The surface we are looking at belongs to a PH domain-containing protein from Rhodobacterales. The binder, a nanobody, covers a patch made of a short helix, the loops on either side of it and the edge of a strand, with part of another helix at the rim. Every structure here is computed, and everything I say about binding is drawn from those models, with nothing measured.

Here is the target: MTWDGKKIVGLRDQTVGENAALYEFLLLPEEQVVREFKSVRDCLICTDRRVISIDVQGLRGKKKEFVSIAYASVTAFSVETAGTFDLDSELKIWLSGMGLVQFEFLKGADVMPLISLLSKATIGAK

And here is the starting nanobody: QVQLVESGGGLVQAGDSLRLSCAASGRTYAIQYMAWFRQAPGKEREFVAAIQRFDGTTYYADSVRGRFTISKDNAKNTVNLRMNSLKSEDTAIYYCAASNGTNYNRVREEDFYKYWGQGTQVTVSS

Predicted structure:
Amino acid sequence: MTWDGKKIVGLRDQTVGENAALYEFLLLPEEQVVREFKSVRDCLICTDRRVISIDVQGLRGKKKEFVSIAYASVTAFSVETAGTFDLDSELKIWLSGMGLVQFEFLKGADVMPLISLLSKATIGAK
Amino acid sequence: QVQLVESGGGLVQAGDSLRLSCAASGRTYAIQYMAWFRQAPGKEREFVAAIQRFDGTTYYADSVRGRFTISKDNAKNTVNLRMNSLKSEDTAIYYCAASNGTNYNRVREEDFYKYWGQGTQVTVSS
Repeated sequence: MTWDGKKIVGLRDQTVGENAALYEFLLLPEEQVVREFKSVRDCLICTDRRVISIDVQGLRGKKKEFVSIAYASVTAFSVETAGTFDLDSELKIWLSGMGLVQFEFLKGADVMPLISLLSKATIGAK
Repeated sequence: QVQLVESGGGLVQAGDSLRLSCAASGRTYAIQYMAWFRQAPGKEREFVAAIQRFDGTTYYADSVRGRFTISKDNAKNTVNLRMNSLKSEDTAIYYCAASNGTNYNRVREEDFYKYWGQGTQVTVSS
């Protein structure tokens, strides 16, 4: 499966650092983790600079794919709610050169910090 | 693991100002909140102030509102407490604390904070 059209589902809030063993080595000096989400086999790390998607593959989870999505590479995004005032449903991100990526969050997940980071990046805020 | 080191305590006269600093080291990328607590002799440790590391939202105990200012310097992984118009009842050991939790409703609670410094003594003489 290509990365274009990939959909990651079942994301739930985690205490930041809960899955640090999966991503700590990828972080730049002074990079700050803002939110951490986890599904059965996927981990989504929102930092102050990018989103890191970790896809654990293969039998017993021995194969992992790490994808770094810079906020600066996002050309558009959309958020669809589950019909409540919460913003905890589906996030679509269009990426220059990679196409569409989708993330579905379980109800109650706090995605507002990620939306704020995406908003700033897509309007060119510095 | 996160290590916190306070500095800036000392002996001052009532009405004076004092600035405390707390330097964080270790896995600082996961810290969401930094706070100051204090403990006077014979009393329980009480909340003084907190700051959200990402968006800068501040929280104060009623007893210090308007006199104390909490601030952050994320590039140096520090938090500061500027204490103006000091009173004898401000005499205490001041502790820096840090939390990876995201629940803002718990920022005044002692057990919300996972990491603690050794404390710095502030003595206000009349």

Residues are numbered sequentially along each chain, with no antibody numbering scheme. Each step alters the best design so far, which I call the parent, and is judged against it.

We begin in the binder's CDR2, with arginine 53 to methionine. The arginine makes a hydrogen bond to the target's Gln32. If the binder takes on this substitution, its engagement with the target is predicted to be enhanced, and the variant becomes the parent. Methionine only grazes Gln32, so the hydrogen bond seems dispensable, but the contacts do not explain the gain.

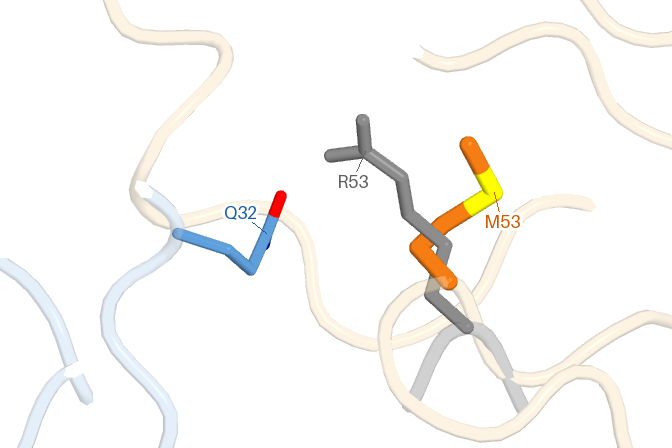
Arginine 53 to methionine beside the target's Gln32, with the old side chain in gray, the new one in orange and target residues in blue. Throughout, dashed lines are the polar contacts of just the one model drawn; the text follows the consensus of the predictions, so the two can differ.

Now consider alanine 30 to valine, in CDR1, where the alanine rests against the target's Val16. Predicted affinity is neither raised nor lowered, so the parent stays. Valine rests against the same residue, and its extra carbons apparently find nothing more to hold.

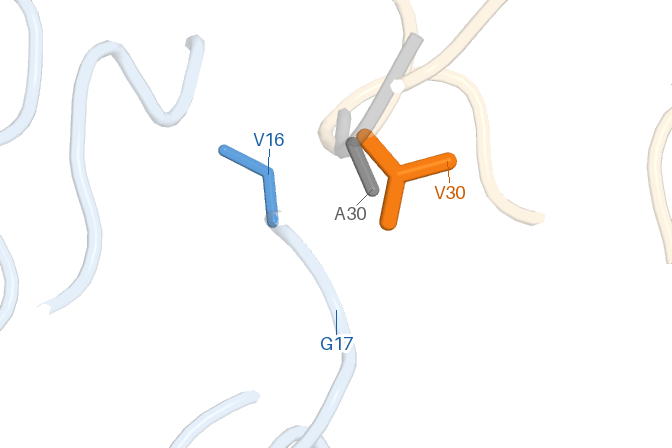
Alanine 30 to valine, with the target's Val16 and Gly17.

Next door, we take tyrosine 29 to aspartate. The tyrosine lies against the target's Tyr23, Glu24, Leu27 and Val33 and hydrogen-bonds to Glu24, while its backbone bonds to the target's Gln32 and Val33. For this variant, predicted binding deteriorates sharply, and we keep the parent. The model cannot place the binder with confidence. A plausible reading is that aspartate gives up the ring's packing and brings a negative charge close to the target's Glu24 and Glu31.

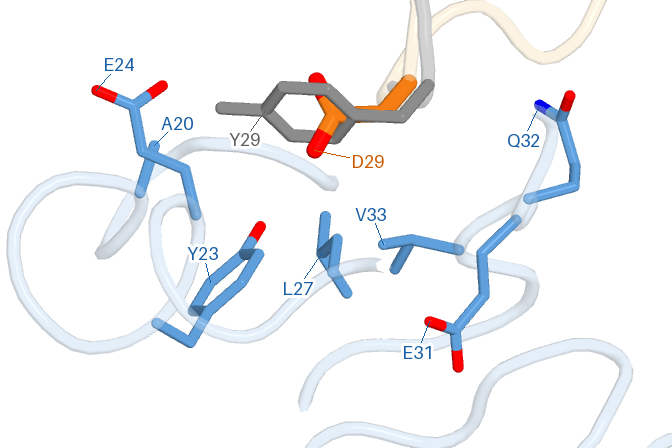
Tyrosine 29 to aspartate, laid onto the parent's pose, with target residues including Tyr23, Glu24, Leu27 and Val33.

The next step pairs methionine 53 back to arginine with phenylalanine 54 to leucine. The methionine grazes the target's Gln32, and the phenylalanine sits against its Val34, Asp48 and Leu117. Put simply, the pair is predicted to make the binder stick about as before, and neither is kept. Arginine regains its hydrogen bond, leucine retains only Val34, and the binder's own Gln32 loses its packing against the target's Val16. We cannot separate the two effects here.

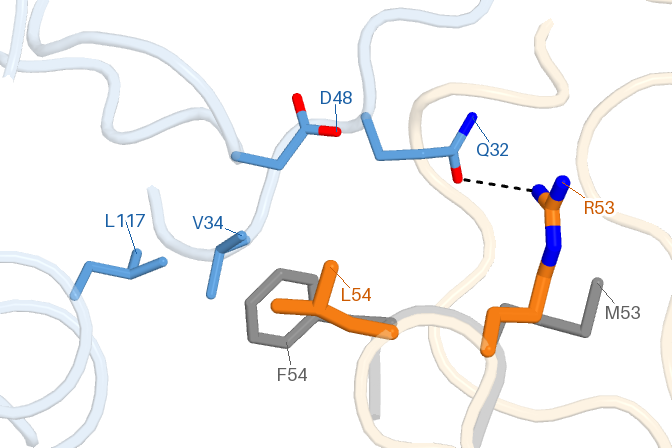
Methionine 53 to arginine and phenylalanine 54 to leucine, with the target's Gln32, Val34, Asp48 and Leu117.

Another pair follows: glutamine 32 to asparagine in CDR1, and asparagine 103 to aspartate in CDR3. The glutamine leans on the target's Val16 and hydrogen-bonds to the backbone of its Val33, while the asparagine has no stable contact. With both substitutions, engagement is predicted to be severely impaired, and the parent stands. No reliable pose emerges. A shorter amide at 32 may fall short of the target's backbone, but the new charge at 103 could also be responsible.

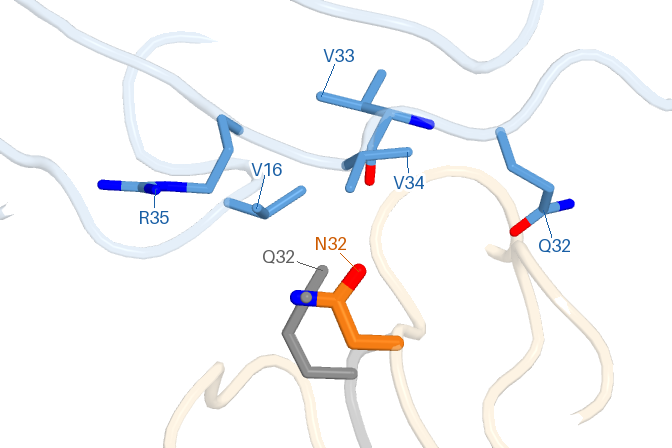
Glutamine 32 to asparagine, with the target's Val16, Gln32, Val33, Val34 and Arg35.

Consider tyrosine 29 to glutamine together with alanine 30 to valine. The tyrosine, remember, spans the target's Tyr23, Glu24, Leu27 and Val33, and the alanine touches Val16. Relative to the parent, predicted affinity is raised, and both substitutions are carried forward. Gln29 keeps the backbone bonds and the contact with Leu27, and now hydrogen-bonds to the backbone of the target's Leu28 and Glu31. Val30 nestles among Val16, Gly17, Tyr23 and Val33. Valine alone made no difference earlier, so the gain probably needs the glutamine, perhaps because it both grips the loop and leaves valine room that the ring once filled.

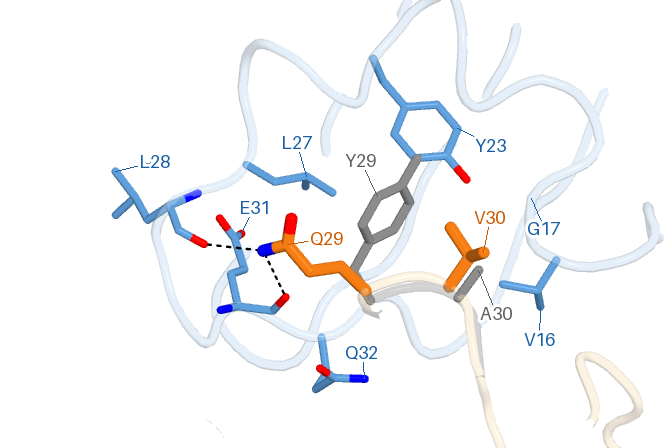
Tyrosine 29 to glutamine and alanine 30 to valine, with target residues including Val16, Tyr23, Leu27, Leu28 and Glu31.

From there we try valine 30 to leucine, in that hollow formed by the target's Val16, Gly17, Tyr23 and Val33. For the leucine variant, predicted binding deteriorates, so valine stays. Leucine loses Gly17, and the binder's Arg27 comes away from the target's Ala20. The longer side chain may be too much for a shallow site, nudging the loop outward.

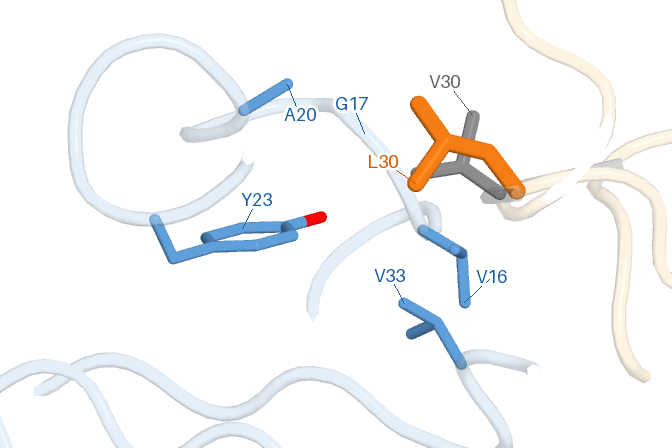
Valine 30 to leucine, with the target's Val16, Gly17, Ala20, Tyr23 and Val33.

Now we take phenylalanine 54 to leucine on its own. The ring contacts the target's Val34, Asp48 and Leu117. This substitution is expected to leave the binder sticking much as before, and the parent is unchanged. Leucine touches the target's Gln32, Val34 and Asp48, though not Leu117. Both leucine variants hold on to Val34, which suggests that nonpolar cover there matters more than an aromatic ring.

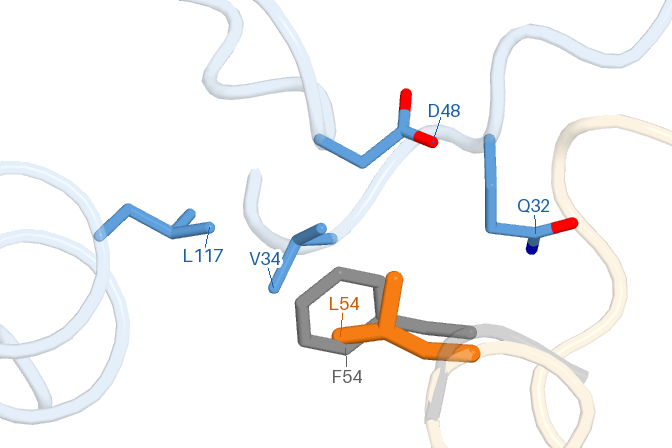
Phenylalanine 54 to leucine, with the target's Gln32, Val34, Asp48 and Leu117.

Back in CDR1, we change glutamine 29 to leucine. The glutamine lies on the target's Leu27 and bonds to the backbone of Leu28 and Glu31. If the binder takes on leucine, its modelled engagement is greatly impaired, and we keep glutamine. The pose becomes uncertain. Leucine is similar in size, but its side chain cannot hydrogen-bond. Taking tyrosine and aspartate into account, this site seems to favor a long, neutral side chain with a polar tip.

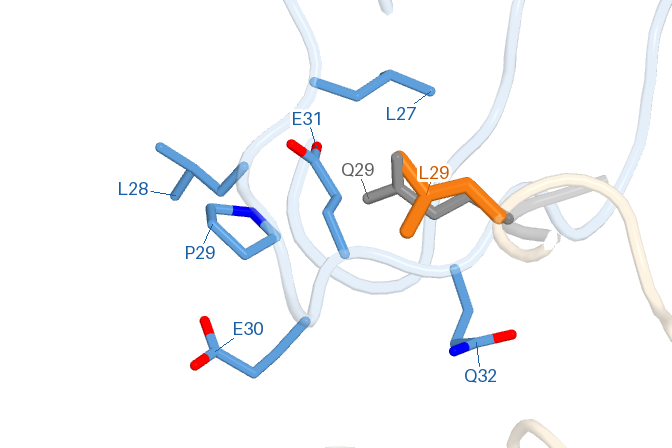
Glutamine 29 to leucine, with the target's loop from Leu27 to Gln32.

Consider isoleucine 31 to serine. This binder residue hydrogen-bonds to the target's Gln32 through its backbone. Computed affinity is neither raised nor lowered, and isoleucine remains. Serine only brushes Gln32, and the binder's Phe54 slips away from the target's Asp48 and Leu117. As with leucine at 54, those outer contacts appear to be expendable.

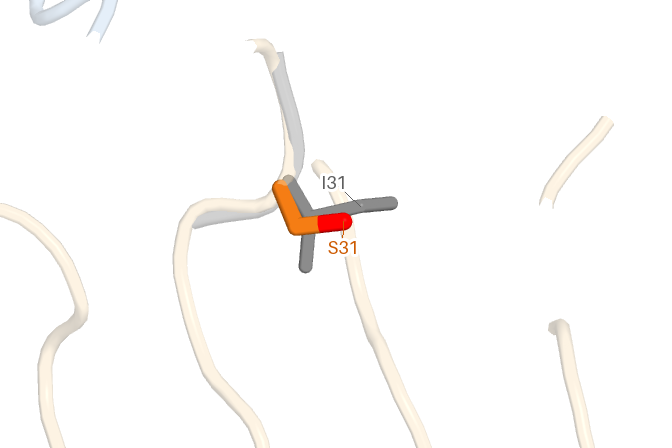
Isoleucine 31 to serine, with no target residue near enough to be drawn.

Then comes valine 30 to threonine, again among the target's Val16, Gly17, Tyr23 and Val33. For this variant, predicted binding persists essentially unchanged, and the parent keeps its valine. Threonine touches the same residues. It has nearly the shape of valine, with a hydroxyl in place of a methyl, so fit seems to count for more here than strict hydrophobicity.

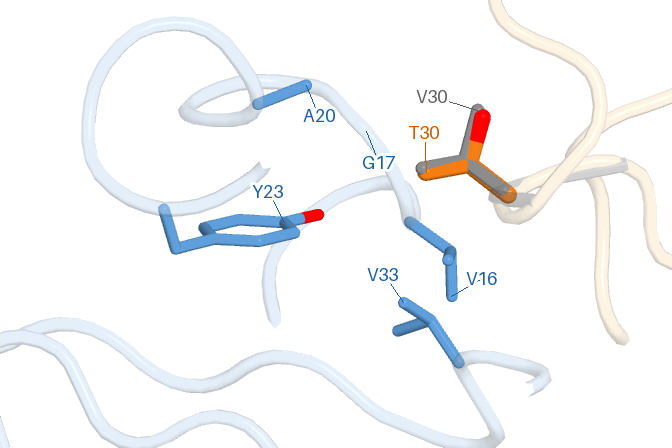
Valine 30 to threonine, with the target's Val16, Gly17, Ala20, Tyr23 and Val33.

Over in CDR3, we take threonine 102 to tyrosine. The threonine sits against the target's Arg35. Put simply, tyrosine is predicted to make the binder stick far less tightly, and it is dropped. With no trustworthy pose, we can only infer that the large ring crowds a space that suits a small side chain.

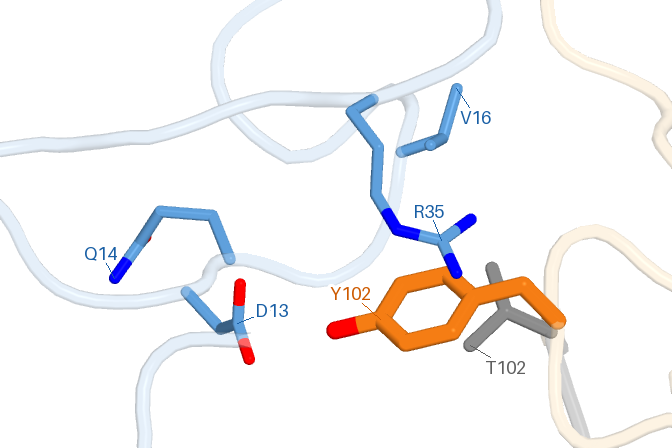
Threonine 102 to tyrosine, with the target's Asp13, Gln14, Val16 and Arg35.

We return to position 31 with isoleucine 31 to threonine. The isoleucine's contact is still that backbone bond to the target's Gln32. With this substitution, engagement is predicted to be enhanced, and we have a new parent. The bond persists, while the binder's Asn100 loses a hydrogen bond to the backbone of the target's Val16, so the contacts do not account for the gain. Perhaps threonine suits the loop by combining the branching of isoleucine with the polarity of serine.

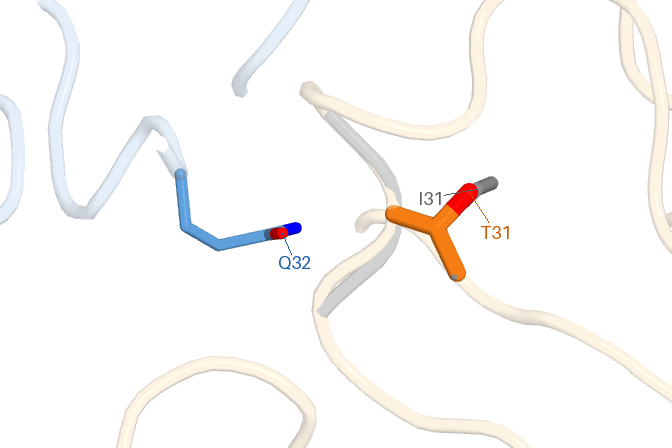
Isoleucine 31 to threonine, with the target's Gln32.

Consider threonine 28 to asparagine, at a CDR1 residue that only skims the target's Gln32. Predicted affinity is lowered a great deal, and threonine stays. The model finds no convincing placement, which so slight a contact cannot explain. The threonine may help shape the loop that presents its neighbors to the target.

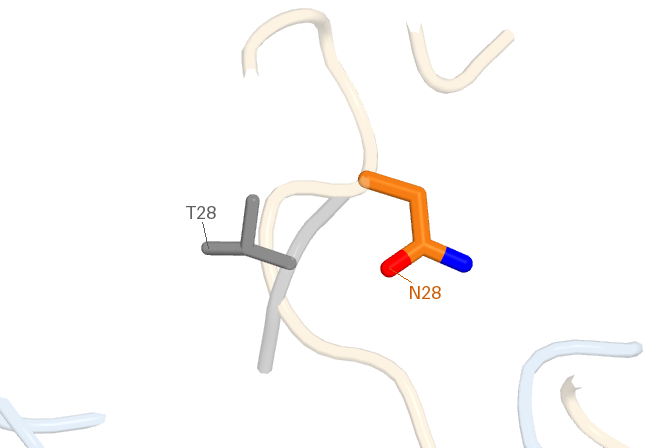
Threonine 28 to asparagine, laid onto the parent's pose, with no target residue near enough to be drawn.

In CDR2, we change aspartate 55 to proline. The aspartate has no lasting contact with the target. For this variant, predicted binding improves, and proline is kept. It makes no lasting contact either, so any benefit is presumably indirect. It may stiffen the loop beside Phe54, or it may help by removing a negative charge facing a rather acidic surface.

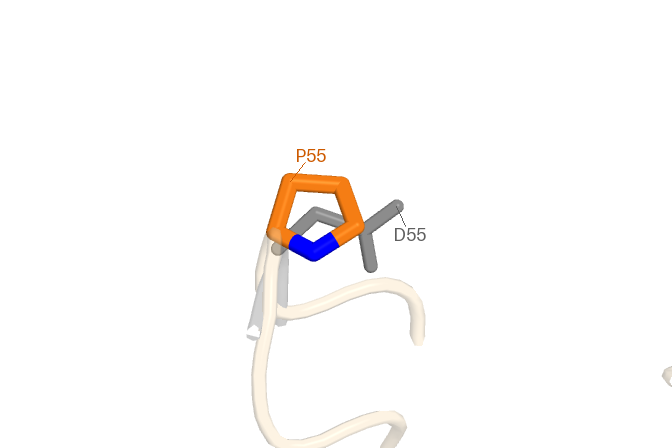
Aspartate 55 to proline, with no target residue near enough to be drawn.

That variant is the best design overall. It carries Gln29, Val30, Thr31, Met53 and Pro55, its interface is modelled with confidence, and it is predicted to bind far better than the starting nanobody.

Here is its sequence: QVQLVESGGGLVQAGDSLRLSCAASGRTQVTQYMAWFRQAPGKEREFVAAIQMFPGTTYYADSVRGRFTISKDNAKNTVNLRMNSLKSEDTAIYYCAASNGTNYNRVREEDFYKYWGQGTQVTVSS

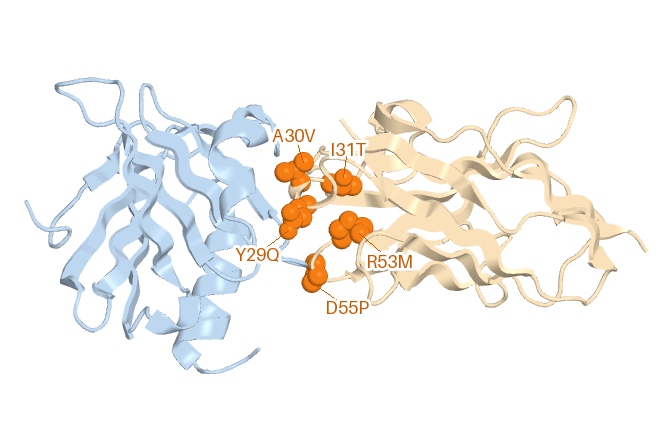
The whole final complex, with the target in pale blue, the binder in pale orange and the side chains that differ from the start as orange spheres.

So what does this target want from a binder? The predictions favor an interface carried by CDR1. At 29 they favor glutamine, bonding to the backbone of the target's Leu28 and Glu31, and at 30 a compact, branched valine or threonine for the hollow by Val16 and Tyr23. Threonine does best at 31 among the residues tried. On either side, the binder's Arg27 forms a salt bridge with the target's Glu24, and its Gln32 reaches the backbone of Val33, though neither is tested alone.

Outside that loop, the models favor a nonpolar phenylalanine or leucine at 54 over the target's Val34, proline at 55, and the small threonine at 102 against Arg35, with Asn100 again bonding to the backbone of Val16 in the best design. Methionine at 53 is a more tentative preference, since arginine does about as well when paired with Leu54. The predictions argue against aspartate or leucine at 29, leucine at 30, tyrosine at 102, asparagine at 28, and the combination of asparagine at 32 with aspartate at 103.